Researcher: The target is a CSD domain-containing protein.

Target sequence: MATVKGTVKWFNSRKGFGFINSEEGTDIFVHYTALSGRDDEYKTLNENDKVEFEIVEGQKGPQASNVVVTEKAPPNPYNSGGKRDFRF

Starting binder: SSELKKLLKEMLEKAAEIFQELIKKAAKEGGMTKESREKVMEEVLKRLKENGYDYDEIMEALEKES

This is the structural model for those sequences.
Amino acid sequence: MATVKGTVKWFNSRKGFGFINSEEGTDIFVHYTALSGRDDEYKTLNENDKVEFEIVEGQKGPQASNVVVTEKAPPNPYNSGGKRDFRF
Amino acid sequence: SSELKKLLKEMLEKAAEIFQELIKKAAKEGGMTKESREKVMEEVLKRLKENGYDYDEIMEALEKES
């Protein structure tokens, strides 16, 4: 199987890595450099984003590659894990 | 450079290994909490440095290259 589906379980935007829970039930390491797209834009993932990716089995363990966000998580100020910028 | 990209690949392979070890440990201790996620990140960075990889330095170098 070349492509695996999953959901972003956690991602730290300051360091640029986190993990995806695959539909096969495993947690897979992901680094922002594995995201598809141009390198001149900031790439990030958000908790509960739906993704498709490939699992690369390196010598030391699996990691995600060619990650594509297929469905962005809905806006949810209580579950996004971020601060709300409430002005007014 | 191809040398910096190869270094990045090597570092990320080590990070993935460390991550898998830490996730297995967390599962035995009742799973991941918000605090556990942050501790996992810090431990990954610490073990990378113990293995000769300064994560922040390598990422800064890659940012300057692009």

Modeller: The structures and outcomes we discuss all come from computation, so they are plausible but have not been checked by experiment.

Researcher: The first candidate is R37H+L45D, in the binder's second helix. R37 rests on target W10, and L45 on target K15 and F17. What happens?

Modeller: The modelled interface deteriorates sharply, with no reliable binding pose. Putting a charged aspartate against an aromatic ring is probably costly, though the two mutations cannot be separated. The starting design remains the reference, our best so far.

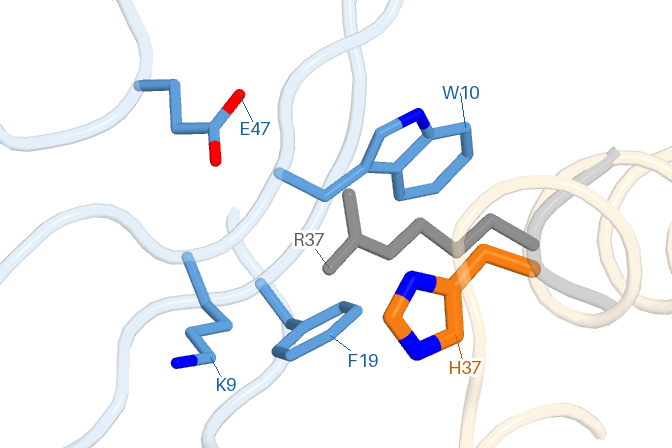
R37H overlaid on the reference pose near target W10 and E47, with the old side chain gray, the new one orange and target residues blue. Each close-up shows one of several predicted models, with close polar atoms joined by dashes; the text goes by what most predictions agree on, which may be fewer bonds.

Researcher: What about Q20H+R37W? Binder Q20, in the first helix, hydrogen-bonds to the backbone of target D27 and touches target P62, while R37 lies on target W10.

Modeller: The prediction is essentially unchanged, so the reference stays. H20 loses the hydrogen bond and only grazes P62, while W37 spreads over target K9, W10 and F19. Gains and losses may cancel, or both may be small.

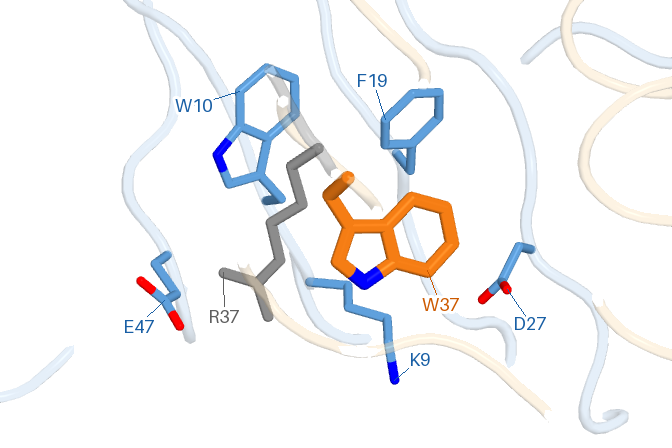
R37W with target K9, W10 and F19.

Researcher: In I23V+M59S, binder I23 only brushes target D27, and M59, in the third helix, lies against target H31 and Y32.

Modeller: The pair is predicted to be harmless but brings no gain, and is not kept. V23 still brushes D27, and S59 has no lasting contact. The methionine's packing therefore seems dispensable.

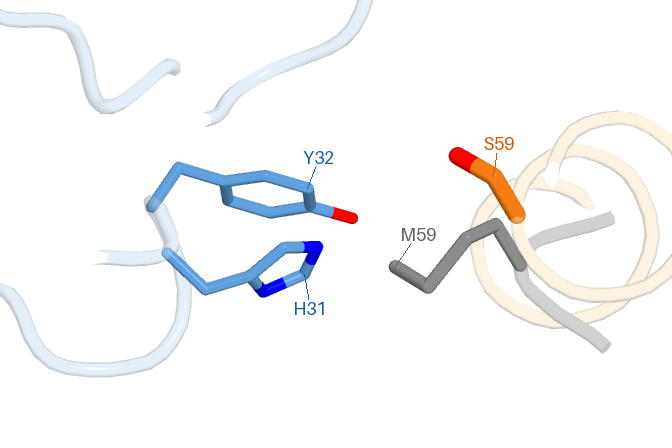
M59S with target H31 and Y32.

Researcher: How does Q20T fare? It replaces the binder glutamine that bonds to the target's D27 backbone and touches its P62.

Modeller: It comes out level with the reference, which stays. The shorter threonine loses the bond and hardly reaches P62, while binder I23 settles against D27. As with histidine, that bond appears to matter little.

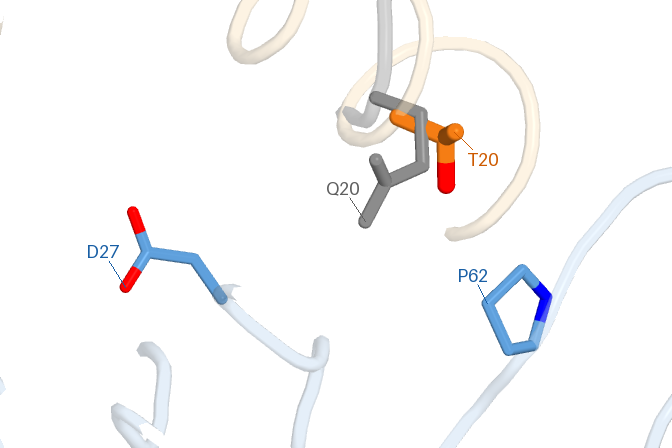
Q20T with target D27 and P62.

Researcher: A27E changes a first-helix binder alanine with no lasting target contact.

Modeller: Predicted affinity holds steady, and the mutation is left behind. Binder E27 sits near target D27, another negative charge, but a flexible side chain at the edge can probably turn toward water.

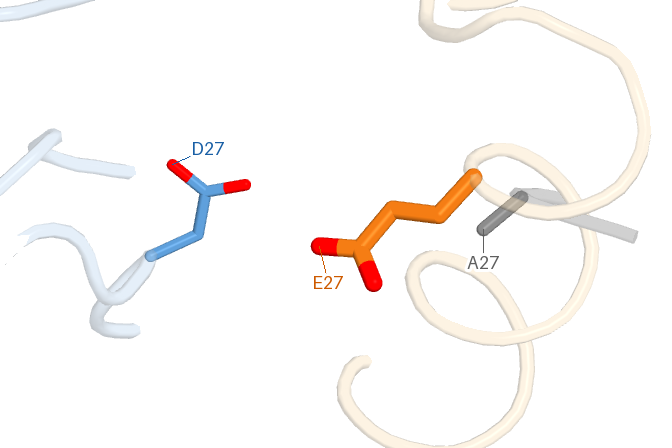
A27E with target D27.

Researcher: And K39R? That lysine, in the binder's second helix, makes no regular contact with the target.

Modeller: It makes no real difference in silico, so the reference stands. Binder I23 gains contact with target D27, but the arginine stays clear of the target. Keeping the same charge away from the interface would be expected to do little.

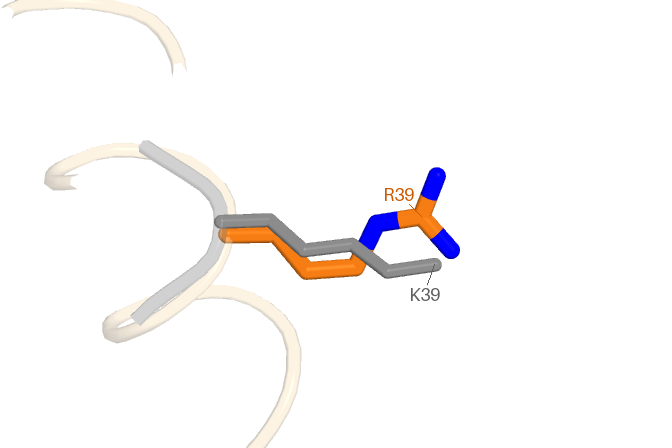
K39R, with no target residue close enough to be drawn.

Researcher: Next is F19M+L62Y. The binder's F19, in the first helix, lies against the target's F19, D27 and F29. Binder L62, in the third, has no stable contact.

Modeller: This candidate outperforms in silico and becomes the reference. M19 reaches target W10, F17, G18 and F29, and Y62 rests on target T33. Binder A16 also gains target Q63, and I23 lies against target F19 and D27. Flexible methionine may fit among the aromatic rings better than rigid phenylalanine, while tyrosine extends the interface, but this pair alone cannot apportion the credit.

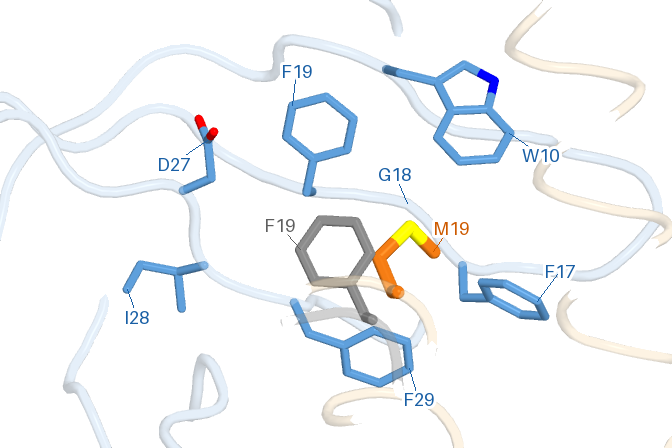
F19M with target W10, F17, G18, F19 and F29.

Researcher: On that reference, what does E13D do? Binder E13 lies against target K60.

Modeller: The modelled interface is about as good as before, so E13 stays. Aspartate keeps the K60 contact and adds a hydrogen bond to target Q63. Exposed hydrogen bonds often gain little because water is an equally good partner.

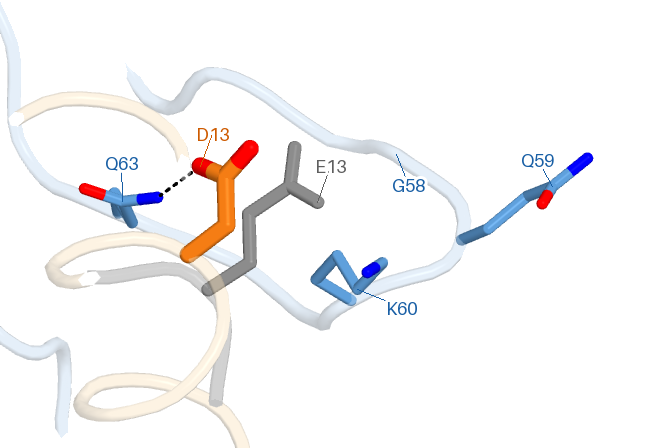
E13D with target K60 and Q63.

Researcher: I23P replaces the binder isoleucine that now touches target F19 and D27.

Modeller: It is predicted to be harmful and is dropped. P23 has no lasting target contact, although binder M19 picks up target F19. Proline also lacks the backbone hydrogen that a helix needs, so it may distort the first helix.

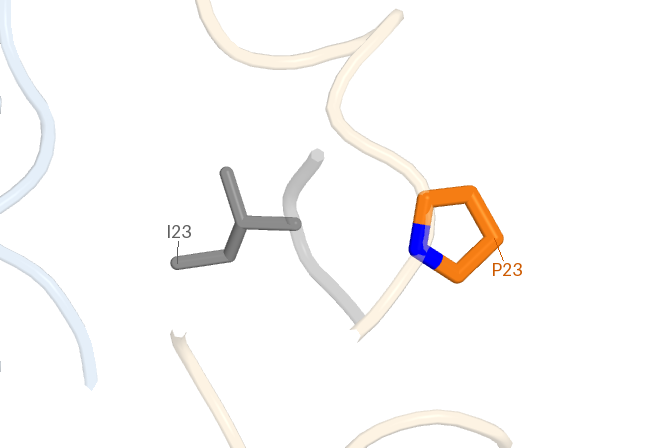
I23P with the old binder overlaid on the new pose and no target residue near enough to draw.

Researcher: Then R37Q. In this reference, binder R37 rests on target W10 and forms a salt bridge with target E47.

Modeller: Predicted affinity barely moves, and the arginine stays. Glutamine keeps the W10 contact without the salt bridge, suggesting that the charge pair is not essential here.

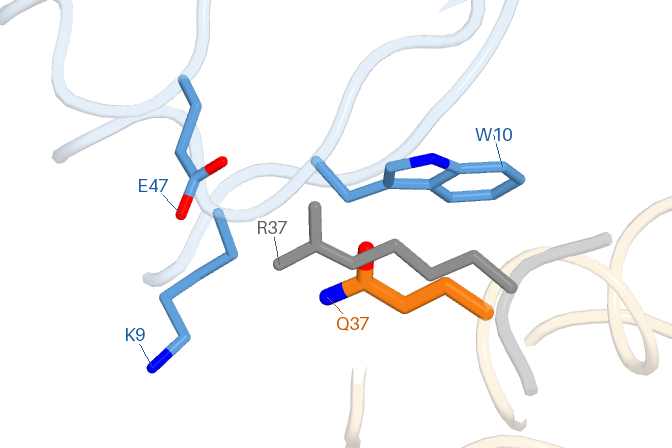
R37Q with target K9, W10 and E47.

Researcher: R37N+Y55M changes that same arginine along with Y55 in the binder's third helix. Y55 contacts target K15, F17 and H31, and hydrogen-bonds to H31 and the K15 backbone.

Modeller: It comes out far behind in the prediction, with no dependable pose, and is discarded. Methionine cannot replace the tyrosine's ring and hydroxyl. Since position 37 tolerates glutamine, Y55M is the likelier cause, but the shorter asparagine may contribute.

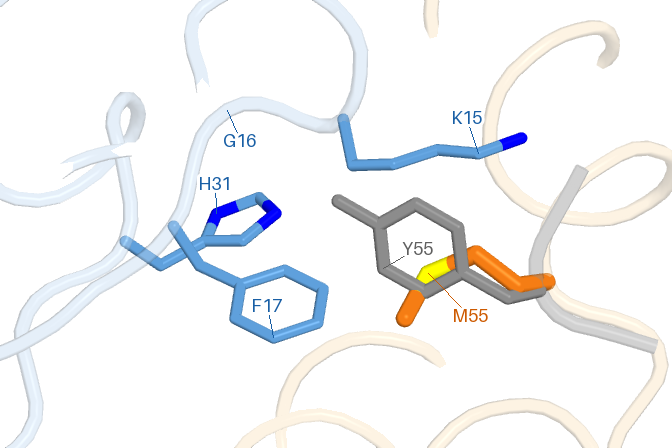
Y55M overlaid on the reference pose, with target K15, F17 and H31.

Researcher: What about L12S+M41Y? Binder L12, in the first helix, touches target H31. M41, in the second, nestles against target W10, N12, K15 and F17.

Modeller: Predicted affinity falls steeply, so neither is kept. S12 only skims target F29, H31 and Q63. Y41 hydrogen-bonds to the N12 backbone but loses K15. Lost hydrophobic packing at 12, an awkward ring at 41, or both could be responsible.

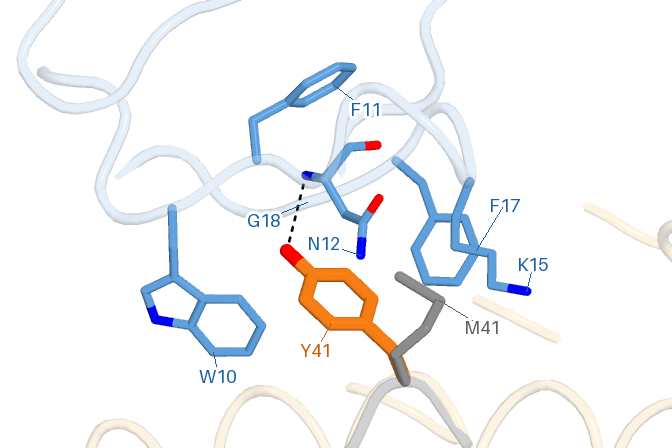
M41Y with target W10, N12, K15 and F17.

Researcher: Y62M replaces the binder tyrosine resting on target T33.

Modeller: It underperforms in silico, and Y62 stays. Methionine makes no persistent contact, and the neighbouring binder E63 loses its hydrogen bond to target Y32. The ring seems to hold this helix end against the target, which suggests L62Y contributes to the earlier gain.

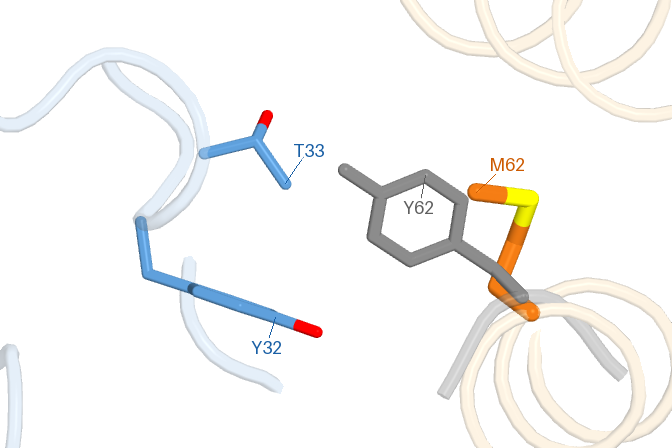
Y62M with target Y32 and T33.

Researcher: In A15F+L45M, binder A15 touches target F29 from the first helix, and L45 touches target K15 and F17.

Modeller: The modelled interface deteriorates, and the reference is unchanged. Binder F15 reaches both F17 and F29, but M45 loses K15. Binder M19 also loses target W10, and Y55 loses target F17. The added ring may crowd out its neighbours, although L45M could share the blame.

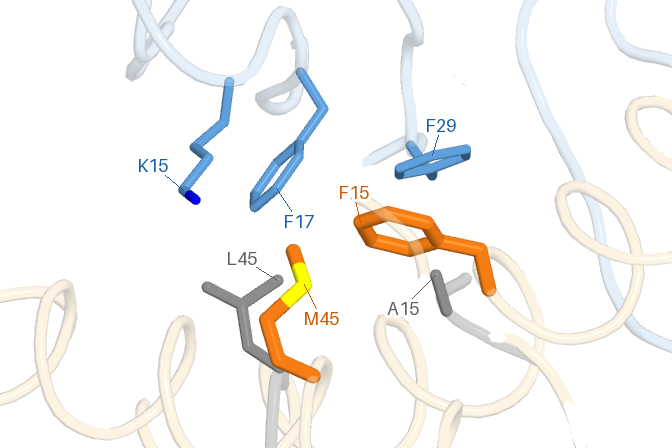
A15F+L45M with target K15, F17 and F29.

Researcher: How does I23N do? The binder isoleucine still lies against target F19 and D27.

Modeller: It is predicted to be helpful and becomes the new reference. Asparagine keeps the F19 contact and hydrogen-bonds to D27. Binder M19 and Q20 now also touch target F19, and M32, in a binder loop, meets target W10. An amide probably suits this border between a ring and an acid better than isoleucine or valine, whose side chains cannot hydrogen-bond.

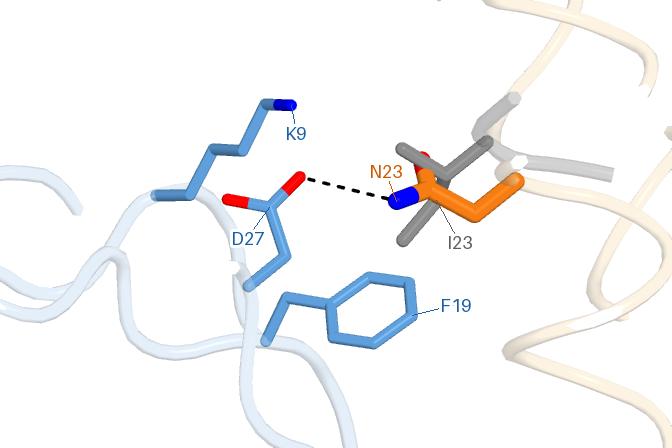
I23N with target K9, F19 and D27.

Researcher: R37K puts lysine in place of the binder arginine that contacts target W10 and pairs with target E47.

Modeller: Predicted affinity falls, so R37 stays. Lysine still touches W10, as binder V40 now does, but the salt bridge is gone. That is an incomplete explanation, since glutamine loses it harmlessly on the previous reference. Perhaps the flat ends of arginine and glutamine sit better on tryptophan.

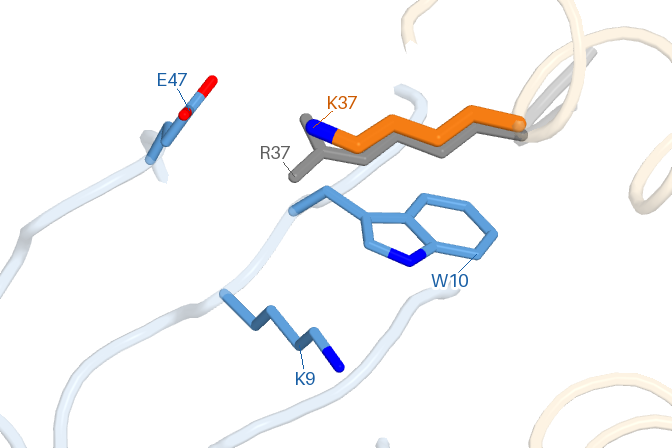
R37K with target K9, W10 and E47.

Researcher: K14E+R37K combines that mutation with a charge reversal in the first helix, where binder K14 sits near the similarly charged target K60.

Modeller: This underperforms badly in silico, with no trustworthy pose, and is set aside. The drop exceeds that of R37K alone, pointing to K14E or the combination. The contacts do not explain it, as glutamate should be attracted to K60.

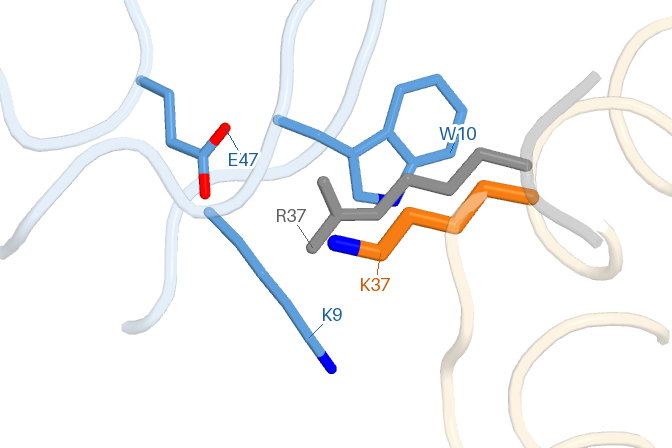
R37K overlaid on the reference pose, with target K9, W10 and E47.

Researcher: What does M41Y do by itself? Binder M41 still contacts target W10, N12, K15 and F17.

Modeller: It is predicted to be very harmful, and M41 stays. Tyrosine again gains the N12 backbone bond and loses K15, so it could account for much of the L12S+M41Y result. This site seems to need a pliable side chain, and a hydrogen bond does not make up for a poor fit.

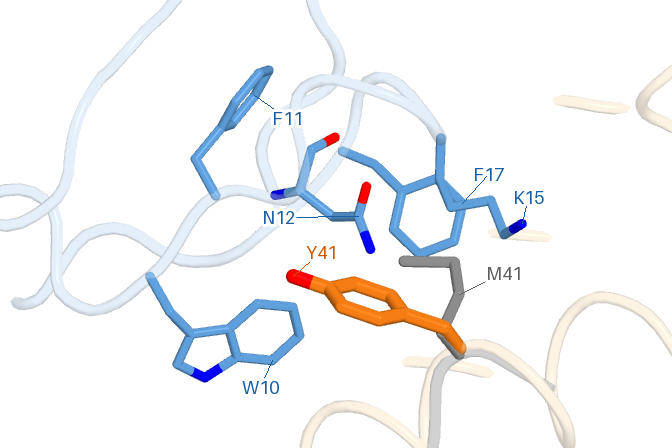
M41Y with target W10, N12, K15 and F17.

Researcher: And E13D+K14E? Binder E13 touches target K60, with K14 close by.

Modeller: The candidate comes out far behind in the prediction, without a credible pose, and is not kept. E13D is harmless on the previous reference, so suspicion again falls on K14E, though it never appears alone. Binder K14 may help stabilize its own acid-rich helix, but that is conjecture.

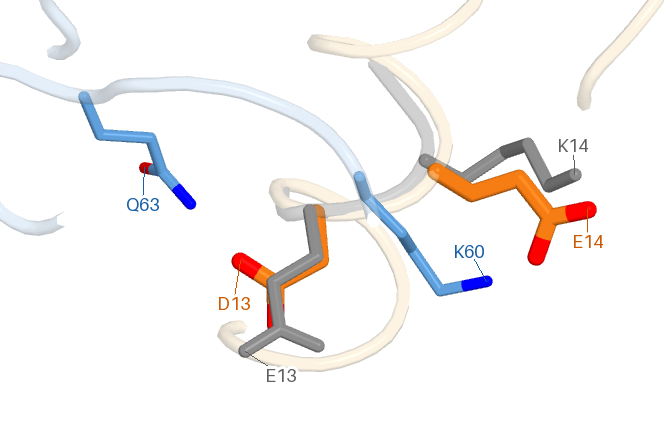
E13D+K14E overlaid on the reference pose, with target K60 and Q63.

Researcher: Which design is best overall?

Modeller: The one carrying F19M+I23N+L62Y. It comes out far ahead of the start in the prediction, with a confidently modelled interface.

Final binder: SSELKKLLKEMLEKAAEIMQELNKKAAKEGGMTKESREKVMEEVLKRLKENGYDYDEIMEAYEKES

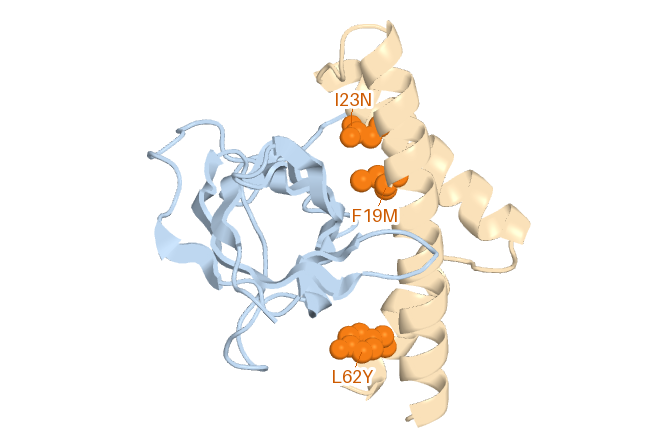
The whole final complex, with the target pale blue, the binder pale orange and side chains that differ from the start as orange spheres.

Researcher: So what does this target want from a binder?

Modeller: The predictions favor covering its aromatic patch of W10, F17, F19 and F29 with well-fitting hydrophobic side chains: flexible methionines at binder positions 19 and 41, probably supported by a small A15 and by L45. Around that patch they favor asparagine at binder 23 to bond with target D27, and tyrosine at 62 against target T33. Binder Y55 also seems worth keeping for its bonds to target K15 and H31. At binder 37, arginine suits target W10 and E47, with glutamine tolerated and lysine less suitable. Binder positions 13, 20, 27, 39 and 59 accept the substitutions tried.

The predictions argue against tyrosine at binder 41 and proline at 23. On the weaker evidence of paired mutations, they also disfavor a bulky ring at 15, aspartate at 45 and glutamate at 14, however attractive that charge reversal looks.